# Mutants of an antibody Fv against a YozE SAM-like domain

The binder covered a mostly helical surface of a YozE SAM-like domain-containing protein from Gammaproteobacteria. Small and aliphatic residues on two helical stretches lay among glutamines and charged side chains, with a loop alongside.

Target sequence: MNEKTERYADEMFPSDYESWRYCIEGKCGQSLTPEFLQARIAILGDPHHEESRRFASLYGEPWREQVLAWFQRAADEAR

Starting Fv: VH: QVQLQESGPGLVKPSQTLSLTCSFSGFSFSTDVFWVGWIRQPSGKGLEWLAYILFTGSTSYNPSLKSRLTISKDTSKNQVSLKITSVTAADTAVYFCARLRVLYFDYWGQGTLVTVSS VL: DIQMTQSTSSLSASVGDRVTITCRASQRINDFVAWYQQKPGKAVKLLIYYASTLQSGVPSRFSGSGSGTDYTLTISSLQQEDFATYFCQQRSGGRYTFGQGTKLEIK

Predicted complex (target, then binder):
Amino acid sequence: MNEKTERYADEMFPSDYESWRYCIEGKCGQSLTPEFLQARIAILGDPHHEESRRFASLYGEPWREQVLAWFQRAADEAR
Amino acid sequence: QVQLQESGPGLVKPSQTLSLTCSFSGFSFSTDVFWVGWIRQPSGKGLEWLAYILFTGSTSYNPSLKSRLTISKDTSKNQVSLKITSVTAADTAVYFCARLRVLYFDYWGQGTLVTVSS
Amino acid sequence: DIQMTQSTSSLSASVGDRVTITCRASQRINDFVAWYQQKPGKAVKLLIYYASTLQSGVPSRFSGSGSGTDYTLTISSLQQEDFATYFCQQRSGGRYTFGQGTKLEIK
């Protein structure tokens, strides 16, 4: 993920799984590999992890839970 | 082939510490992102989540019970333990451990009854 | 905390009936609702996750639906083995809350 994509997250929140997936894979060029997905889920799913707490502080708990669910859906689909 | 099994003391006296162990097989924290959680059910009542632990050792607790709960793991033995201090009759329940895929519990043990009685 | 309310504590039904069990969240949630089946003396079984995704090995007569605050579990043609207690569950804020359960009894 590059800095530009992270900045635009505050201004543009994907409304559904397909839009979110396109933002990650299409716009950012980040493949949703099992390794990447496991890392993101481990971080965002842990409410005590520093990045997870910062994410919730900046974007809200409901948004962190939404993004976490989309990572988990992508991981389930990759199985 | 995913299996979890709880073991516990059956009977505990008030004010003592309740210790539970979850032994599991068919999955490993090293091959996938799985968490292990504890849930309890008092007789004729609903399910109450207690705690979970990640493969990294990071823990989370139900705030209503947080000061009395400790969850830990032994990765080499594929075991997770839960301790509840200062038990009362309100802690009488069937205790389950379950594999947690972040948002849902996909496999559960069959449960172990713990009775707190003077 | 978000509360999950199953307004019906028990339902009576006959084999072959179509049964719907309802769960309501106290505020809007992301469709991260799971449904479980519990029978006395047996391990709890996951039926549905993500509100509508059927767990592997669960009969196709089970289905889930809903969004926002209102979620349902439907059994399209009730079988003898389906008499059990059913719970919904959500996760938010790193916490898990369950509905109170709906016991499905033989009529």
């Amino acid at each position: 993920m590059n800095e530009k994509t992270e900045r635009y997250a505050d201004e543009m929140f994907p409304s559904d799984y397909e839009s979110w997936r396109y933002c990650i894979e299409g716009k950012c060029g980040q493949s949703l590999t099992p390794e990447f997905l496991q890392a993101r889920i481990a971080i965002l799913g842990d409410p005590h992890h520093e990045e997870s707490r910062r994410f919730a502080s900046l974007y809200g708990e409901p948004w962190r839970e939404q993004v976490l669910a989309w990572f988990q859906r992508a991981a389930d689909e990759a199985r | 082939q995913v299996q979890l099994q709880e073991s516990g003391p059956g009977l505990v006296k008030p004010s003592q510490t309740l210790s539970l162990t979850c032994s599991f097989s068919g999955f490993s924290f090293s091959t996938d992102v799985f968490w292990v959680g504890w849930i309890r059910q008092p007789s004729g009542k609903g399910l109450e989540w207690l705690a979970y632990i990640l493969f990294t050792g990071s823990t989370s607790y139900n705030p209503s019970l947080k000061s009395r709960l400790t969850i830990s793991k032994d990765t080499s033995k594929n075991q997770v333990s839960l301790k509840i201090t200062s038990v009362t009759a309100a802690d009488t329940a069937v205790y389950f451990c379950a594999r947690l895929r972040v948002l849902y519990f996909d496999y559960w043990g069959q449960g172990t009854l713990v009775t707190v009685s003077s | 905390d978000i509360q999950m309310t199953q307004s019906t504590s028990s339902l009576s039904a006959s084999v072959g009936d179509r049964v719907t069990i309802t769960c309501r969240a106290s505020q809007r949630i992301n469709d991260f609702v799971a449904w479980y089946q519990q029978k006395p003396g047996k391990a709890v079984k996951l039926l549905i996750y993500y509100a509508s995704t059927l767990q592997s090995g669960v009969p196709s007569r089970f289905s889930g639906s809903g969004s926002g605050t209102d979620y349902t579990l439907t059994i399209s043609s009730l079988q003898q083995e389906d008499f059990a207690t059913y719970f919904c569950q959500q996760r938010s804020g790193g916490r898990y809350t369950f509905g109170q359960g709906t016991k499905l009894e033989i009529k």

Numbering runs sequentially along each chain, not by an antibody scheme. Binder residues are marked heavy or light, and "the parent" means the best design at the time. All structures and binding effects came from computation rather than measurement.

## Heavy L54K

The binder bearing heavy L54K was predicted to underperform the parent by a wide margin. In CDR-H2, heavy Leu54 had rested against target Asp46. The mutant could not be placed reliably, so its contacts offered no explanation, but a nearby acid was evidently not enough to make lysine suitable.

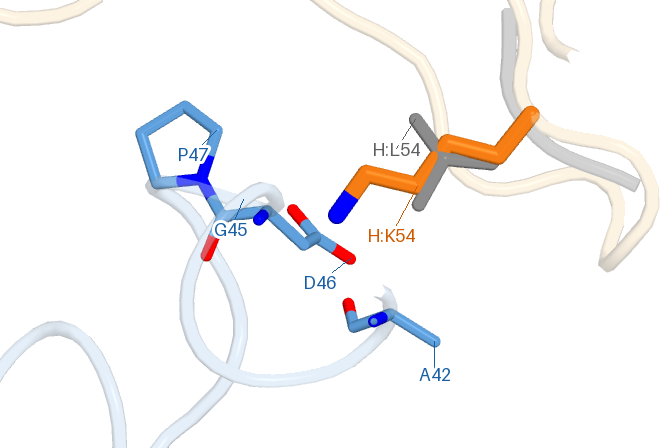
Heavy L54K laid onto the parent's pose, with the old side chain gray, the new one orange, and target Ala42, Gly45, Asp46 and Pro47 blue. The close-ups each come from a single predicted structure, whose polar contacts are dashed; some don't hold up in repeat predictions, and the text doesn't count them.

## Heavy T59Q

Scored the heavy T59Q mutant; the computed verdict was inconsequential. This CDR-H2 position hydrogen-bonded to target His48 through its backbone, which glutamine did as well as threonine. Elsewhere, light Asn30 lost its bond to the backbone of target Pro62. The parent stayed.

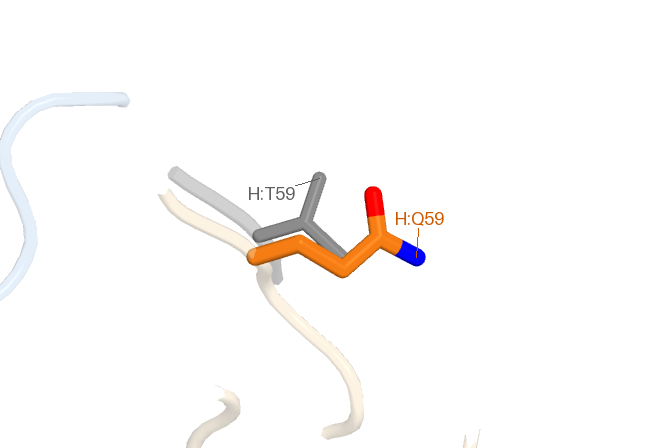
Heavy T59Q, with no target residue near enough to draw.

## Light N30F

Our model suggested that light N30F hindered recognition of the target. Light Asn30, in CDR-L1, had hydrogen-bonded to the backbone of target Pro62. A bulky, nonpolar ring may have fitted poorly there, although the mutant's pose was too uncertain to tell.

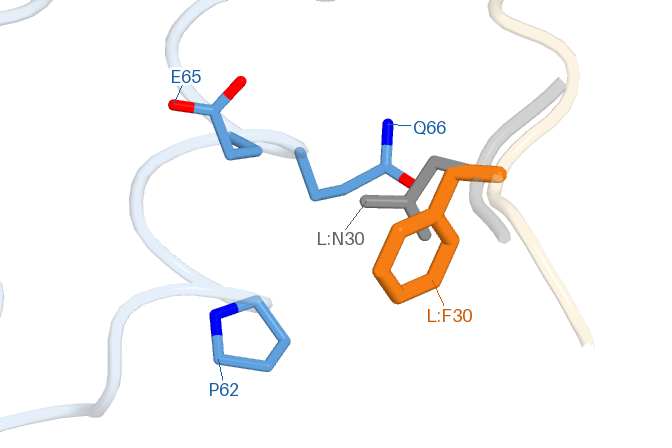
Light N30F beside target Pro62, Glu65 and Gln66.

## Heavy R101Q

The predicted grip of the heavy R101Q mutant neither tightened nor loosened. In CDR-H3, heavy Arg101 had formed a salt bridge with target Asp76 while lying against the like-charged target Arg79. Glutamine only grazed target Gln72 and Arg79, so lost attraction and relieved repulsion may have cancelled. Heavy Tyr52 also lost its bond to the backbone of target Gly45, and light Asn30 switched from target Pro62 to Gln66.

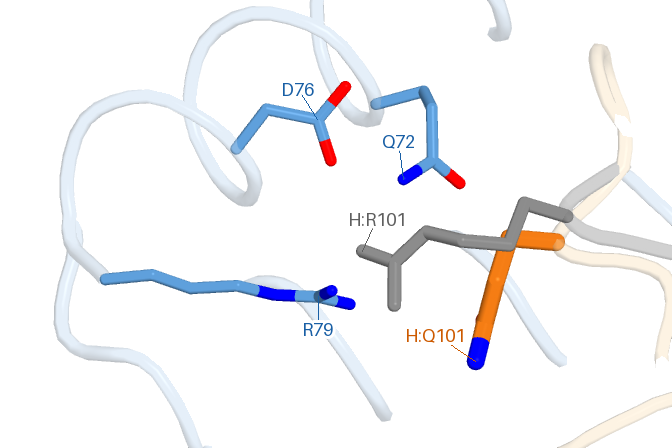
Heavy R101Q with target Gln72, Asp76 and Arg79.

## Heavy L54S

The binder was changed by heavy L54S, with no net effect on modelled binding. Serine gave up leucine's contact with target Asp46 and found no lasting partner, while the backbone of light Gly94 gained a hydrogen bond to target Glu65. Leucine's packing appeared to contribute little. The starting design remained the parent.

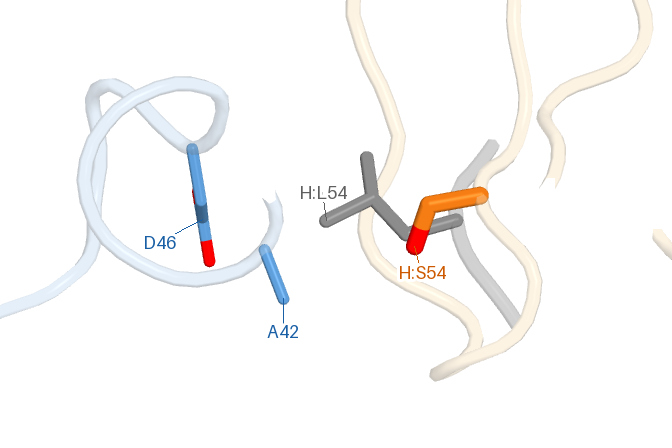
Heavy L54S near target Ala42 and Asp46.

## Light F32E

Benchmarked against the parent, the light F32E mutant ranked higher for predicted binding. Light Phe32, in CDR-L1, had lain against target Glu65, Gln66 and Ala69. Glutamate only brushed the latter two, and the pose shifted.

Heavy Val102 now met target Gln72, light Tyr50 leaned on target Asp76, and light Asn30 exchanged its bond to target Pro62 for one to Gln66. Heavy Tyr52 lost its bond to target Gly45, and heavy Arg101 its salt bridge with target Asp76. The benefit probably came from this reseating more than from glutamate's own contacts. The mutant became the parent.

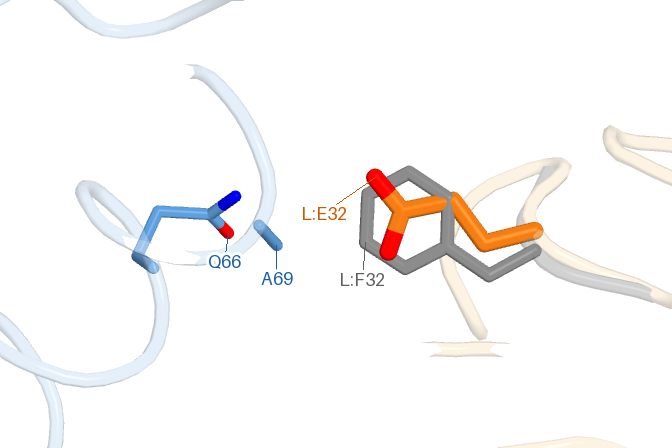
Light F32E with target Gln66 and Ala69, the old binder laid onto the new pose.

## Light N30L

The binder bearing light N30L was predicted to perform like the parent. Leucine replaced asparagine's hydrogen bond to target Gln66 with packing against the same residue, suggesting that the bond was replaceable. Asparagine was retained.

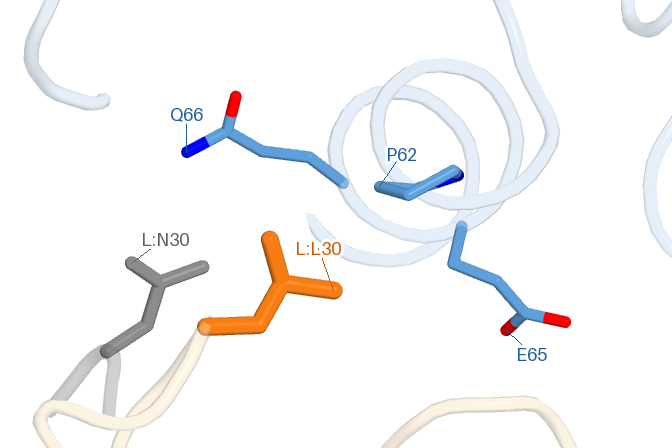
Light N30L with target Pro62, Glu65 and Gln66, the old binder laid onto the new pose.

## Heavy R101H

Scored the heavy R101H mutant; the computed verdict was detrimental. Heavy Arg101 had sat near the positive charge of target Arg79. Histidine settled against target Gln72 instead, and light Tyr50 stopped packing against target Asp76. The rigid ring may have disturbed that neighbourhood enough to outweigh any relief from repulsion.

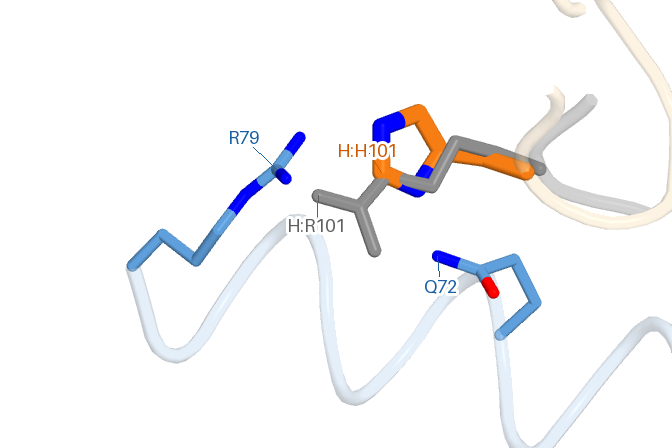
Heavy R101H with target Gln72 and Arg79.

## Light Y50W

Our model suggested that light Y50W greatly enhanced recognition of the target. In CDR-L2, tyrosine had packed against target Arg73 and Asp76 and hydrogen-bonded to the latter. Tryptophan kept a bond to target Asp76 while spreading across Ala69, Gln72 and Arg73. Its indole plausibly suited this helix by combining a broader face with a hydrogen-bond donor.

Light Arg91 also gained a bond to the backbone of target Glu65, while heavy Leu103 lost contact with target Ala69. The mutation was carried forward.

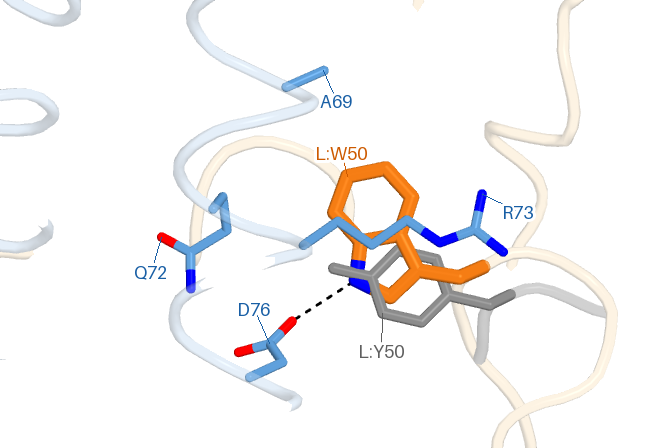
Light Y50W against target Ala69, Gln72, Arg73 and Asp76.

## Heavy L54F

The predicted grip of the heavy L54F mutant tightened. Where leucine had reached only target Asp46, phenylalanine also covered Ala42 and Gly45. Such small residues leave a helix surface open, which probably suited a flat ring. Heavy Trp35 gained packing with target Leu68, and heavy Arg101 with target Gln72. This mutant became the parent.

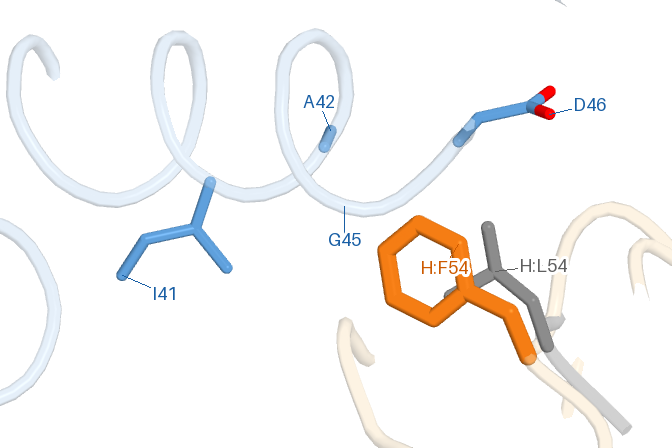
Heavy L54F with target Ile41, Ala42, Gly45 and Asp46.

## Light W50Y

The binder was changed by light W50Y, and no net effect on binding was predicted. Tyrosine kept the hydrogen bond to target Asp76 and returned to packing on Arg73 and Asp76. Heavy Val33 and Leu103 picked up target Gln38 and Ala69, respectively, while heavy Tyr104 and light Tyr49 lost packing with target Asp76.

Tryptophan's earlier advantage may have depended on the background, which now included heavy Phe54, but the contacts did not settle why. The parent kept tryptophan.

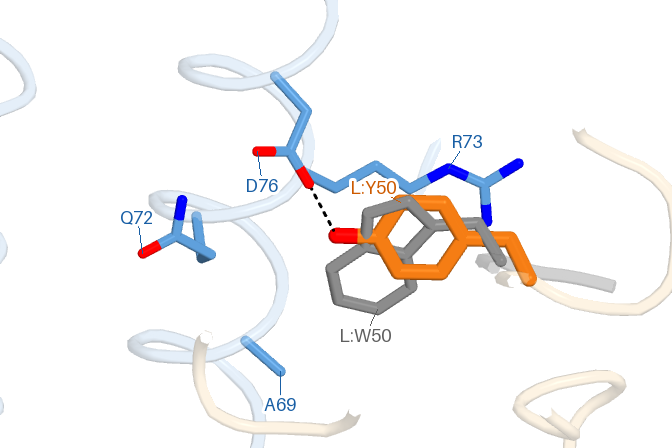
Light W50Y against target Ala69, Gln72, Arg73 and Asp76.

## Light N30Q

Benchmarked against the parent, the light N30Q mutant ranked about equally for computed binding. The longer amide reached the backbone of target Ser15 with a hydrogen bond and lay against target Gln66 instead of bonding to it, apparently an even exchange.

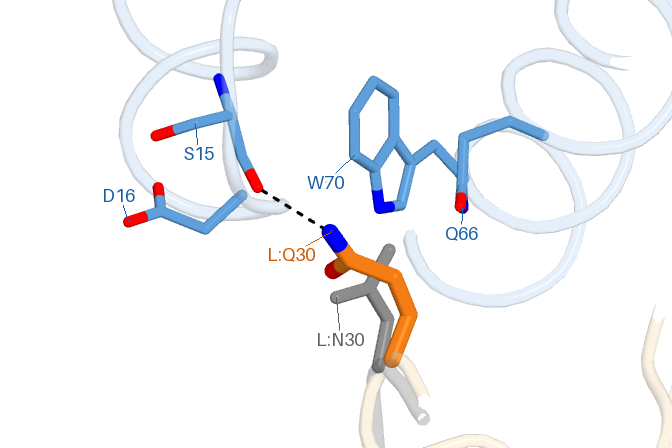
Light N30Q with target Ser15, Asp16, Gln66 and Trp70.

## Heavy R101A

The binder bearing heavy R101A performed like the parent in the model. Alanine kept only a faint touch on target Gln72, where arginine had packed, but removed the like charge near target Arg79. Arginine seemed to offer little net benefit, though it stayed in the parent.

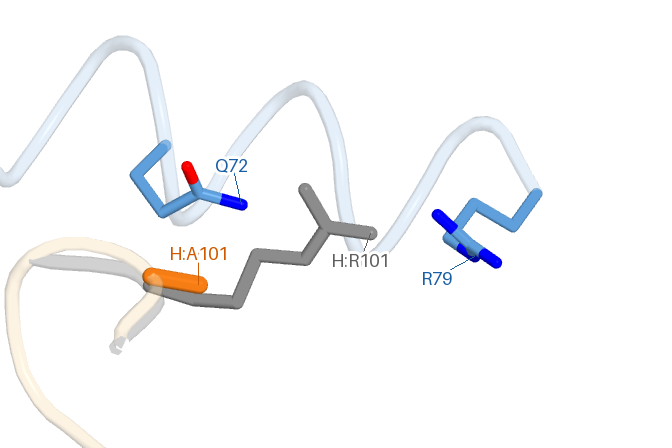
Heavy R101A near target Gln72 and Arg79.

## Light N30H

Scored the light N30H mutant; the predicted effect was inconsequential. Like glutamine, histidine traded the hydrogen bond to target Gln66 for packing there and a bond to the backbone of target Ser15. A small polar ring thus appeared tolerable.

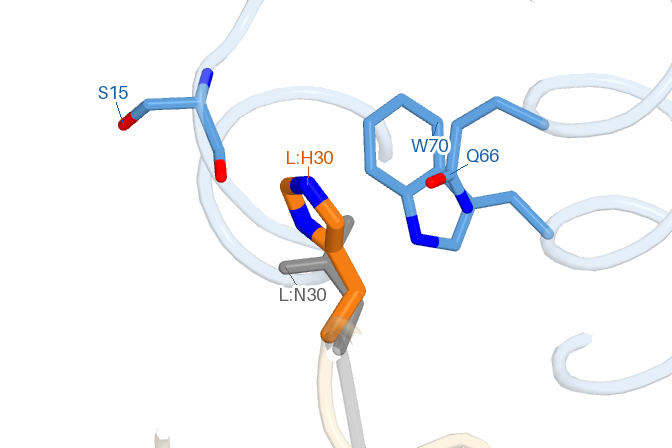
Light N30H with target Ser15, Gln66 and Trp70.

## Light N30T

Our model suggested that light N30T did not affect recognition of the target. Threonine lost the bond to target Gln66 and scarcely reached it. Neighbouring light Asp31 formed a salt bridge with target Arg73, which may have compensated.

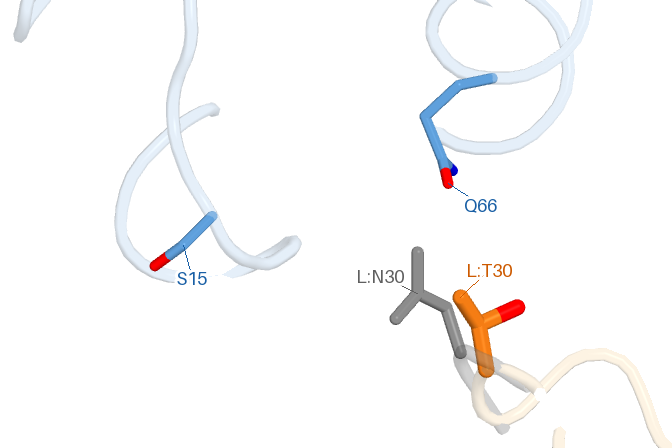
Light N30T near target Ser15 and Gln66.

## Light R91S

The modelled grip of the light R91S mutant loosened. In CDR-L3, light Arg91 had held target Glu65 by a salt bridge and a hydrogen bond to its backbone. Short, neutral serine made no persistent contact, which likely explained the decline. Heavy Leu103 regained target Ala69, while heavy Tyr104 lost packing with target Asp76.

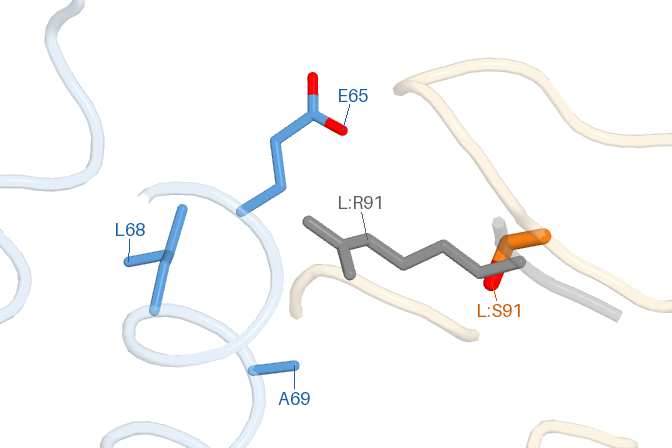
Light R91S with target Glu65, Leu68 and Ala69.

## Heavy Y104K

The binder was changed by heavy Y104K, with no net effect expected for binding. This CDR-H3 tyrosine had both packed against and hydrogen-bonded to target Asp76. Lysine formed a salt bridge there instead, and heavy Arg101 lost its packing with target Gln72. Charge pairing apparently substituted for the ring and hydroxyl. The parent was unchanged.

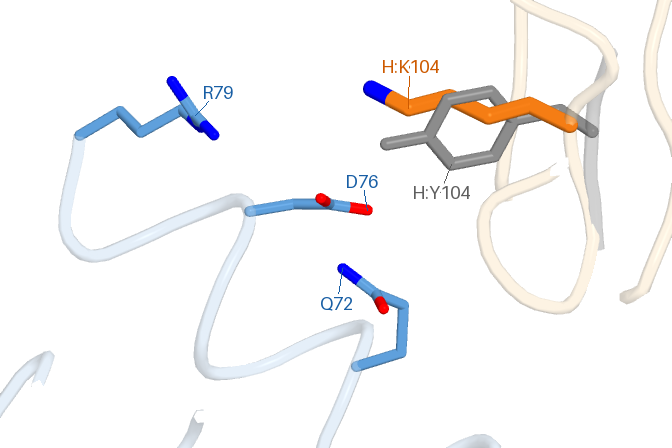
Heavy Y104K with target Gln72, Asp76 and Arg79.

## Heavy L54F + light F32E + light Y50W

The highest-ranked design carried heavy L54F + light F32E + light Y50W. It was predicted to bind far better than the start, and its interface was modelled with confidence.

Final Fv: VH: QVQLQESGPGLVKPSQTLSLTCSFSGFSFSTDVFWVGWIRQPSGKGLEWLAYIFFTGSTSYNPSLKSRLTISKDTSKNQVSLKITSVTAADTAVYFCARLRVLYFDYWGQGTLVTVSS VL: DIQMTQSTSSLSASVGDRVTITCRASQRINDEVAWYQQKPGKAVKLLIYWASTLQSGVPSRFSGSGSGTDYTLTISSLQQEDFATYFCQQRSGGRYTFGQGTKLEIK

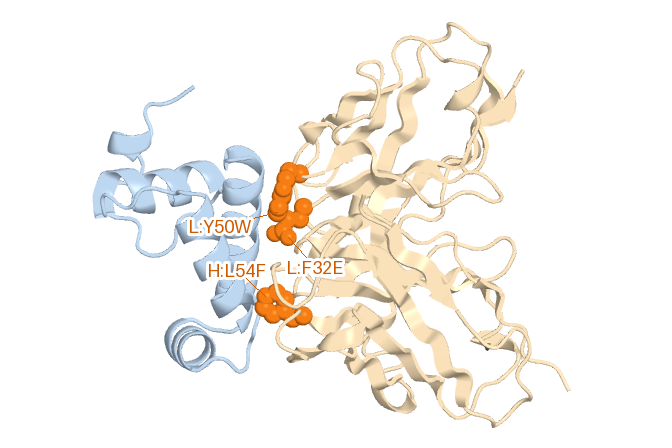
The final complex, with the target pale blue, the binder pale orange, and side chains differing from the start as orange spheres.

## What this target wanted from a binder

The predictions favored aromatic cover over the target's small helical residues. Heavy Phe54 lay over target Ala42 and Gly45, supported by heavy Val33, Trp35 and Phe55, while heavy Val102 and light Trp50 covered the helix around target Ala69 and Gln72. Light position 50 suited an aromatic hydrogen-bond donor, with tyrosine matching tryptophan in the final background. Light position 32 did better with glutamate than phenylalanine, probably through the change in pose.

They also favored partners for the target's acids: arginine at light 91 for target Glu65, and tyrosine or lysine at heavy 104 for target Asp76. Heavy Thr56 hydrogen-bonded to target Asp46 but was never varied.

Light 30 and heavy 101 accepted several side chains without predicted gain. The substitutions to avoid, each in the background tested, were lysine at heavy 54 above all, then phenylalanine at light 30, histidine at heavy 101 and serine at light 91.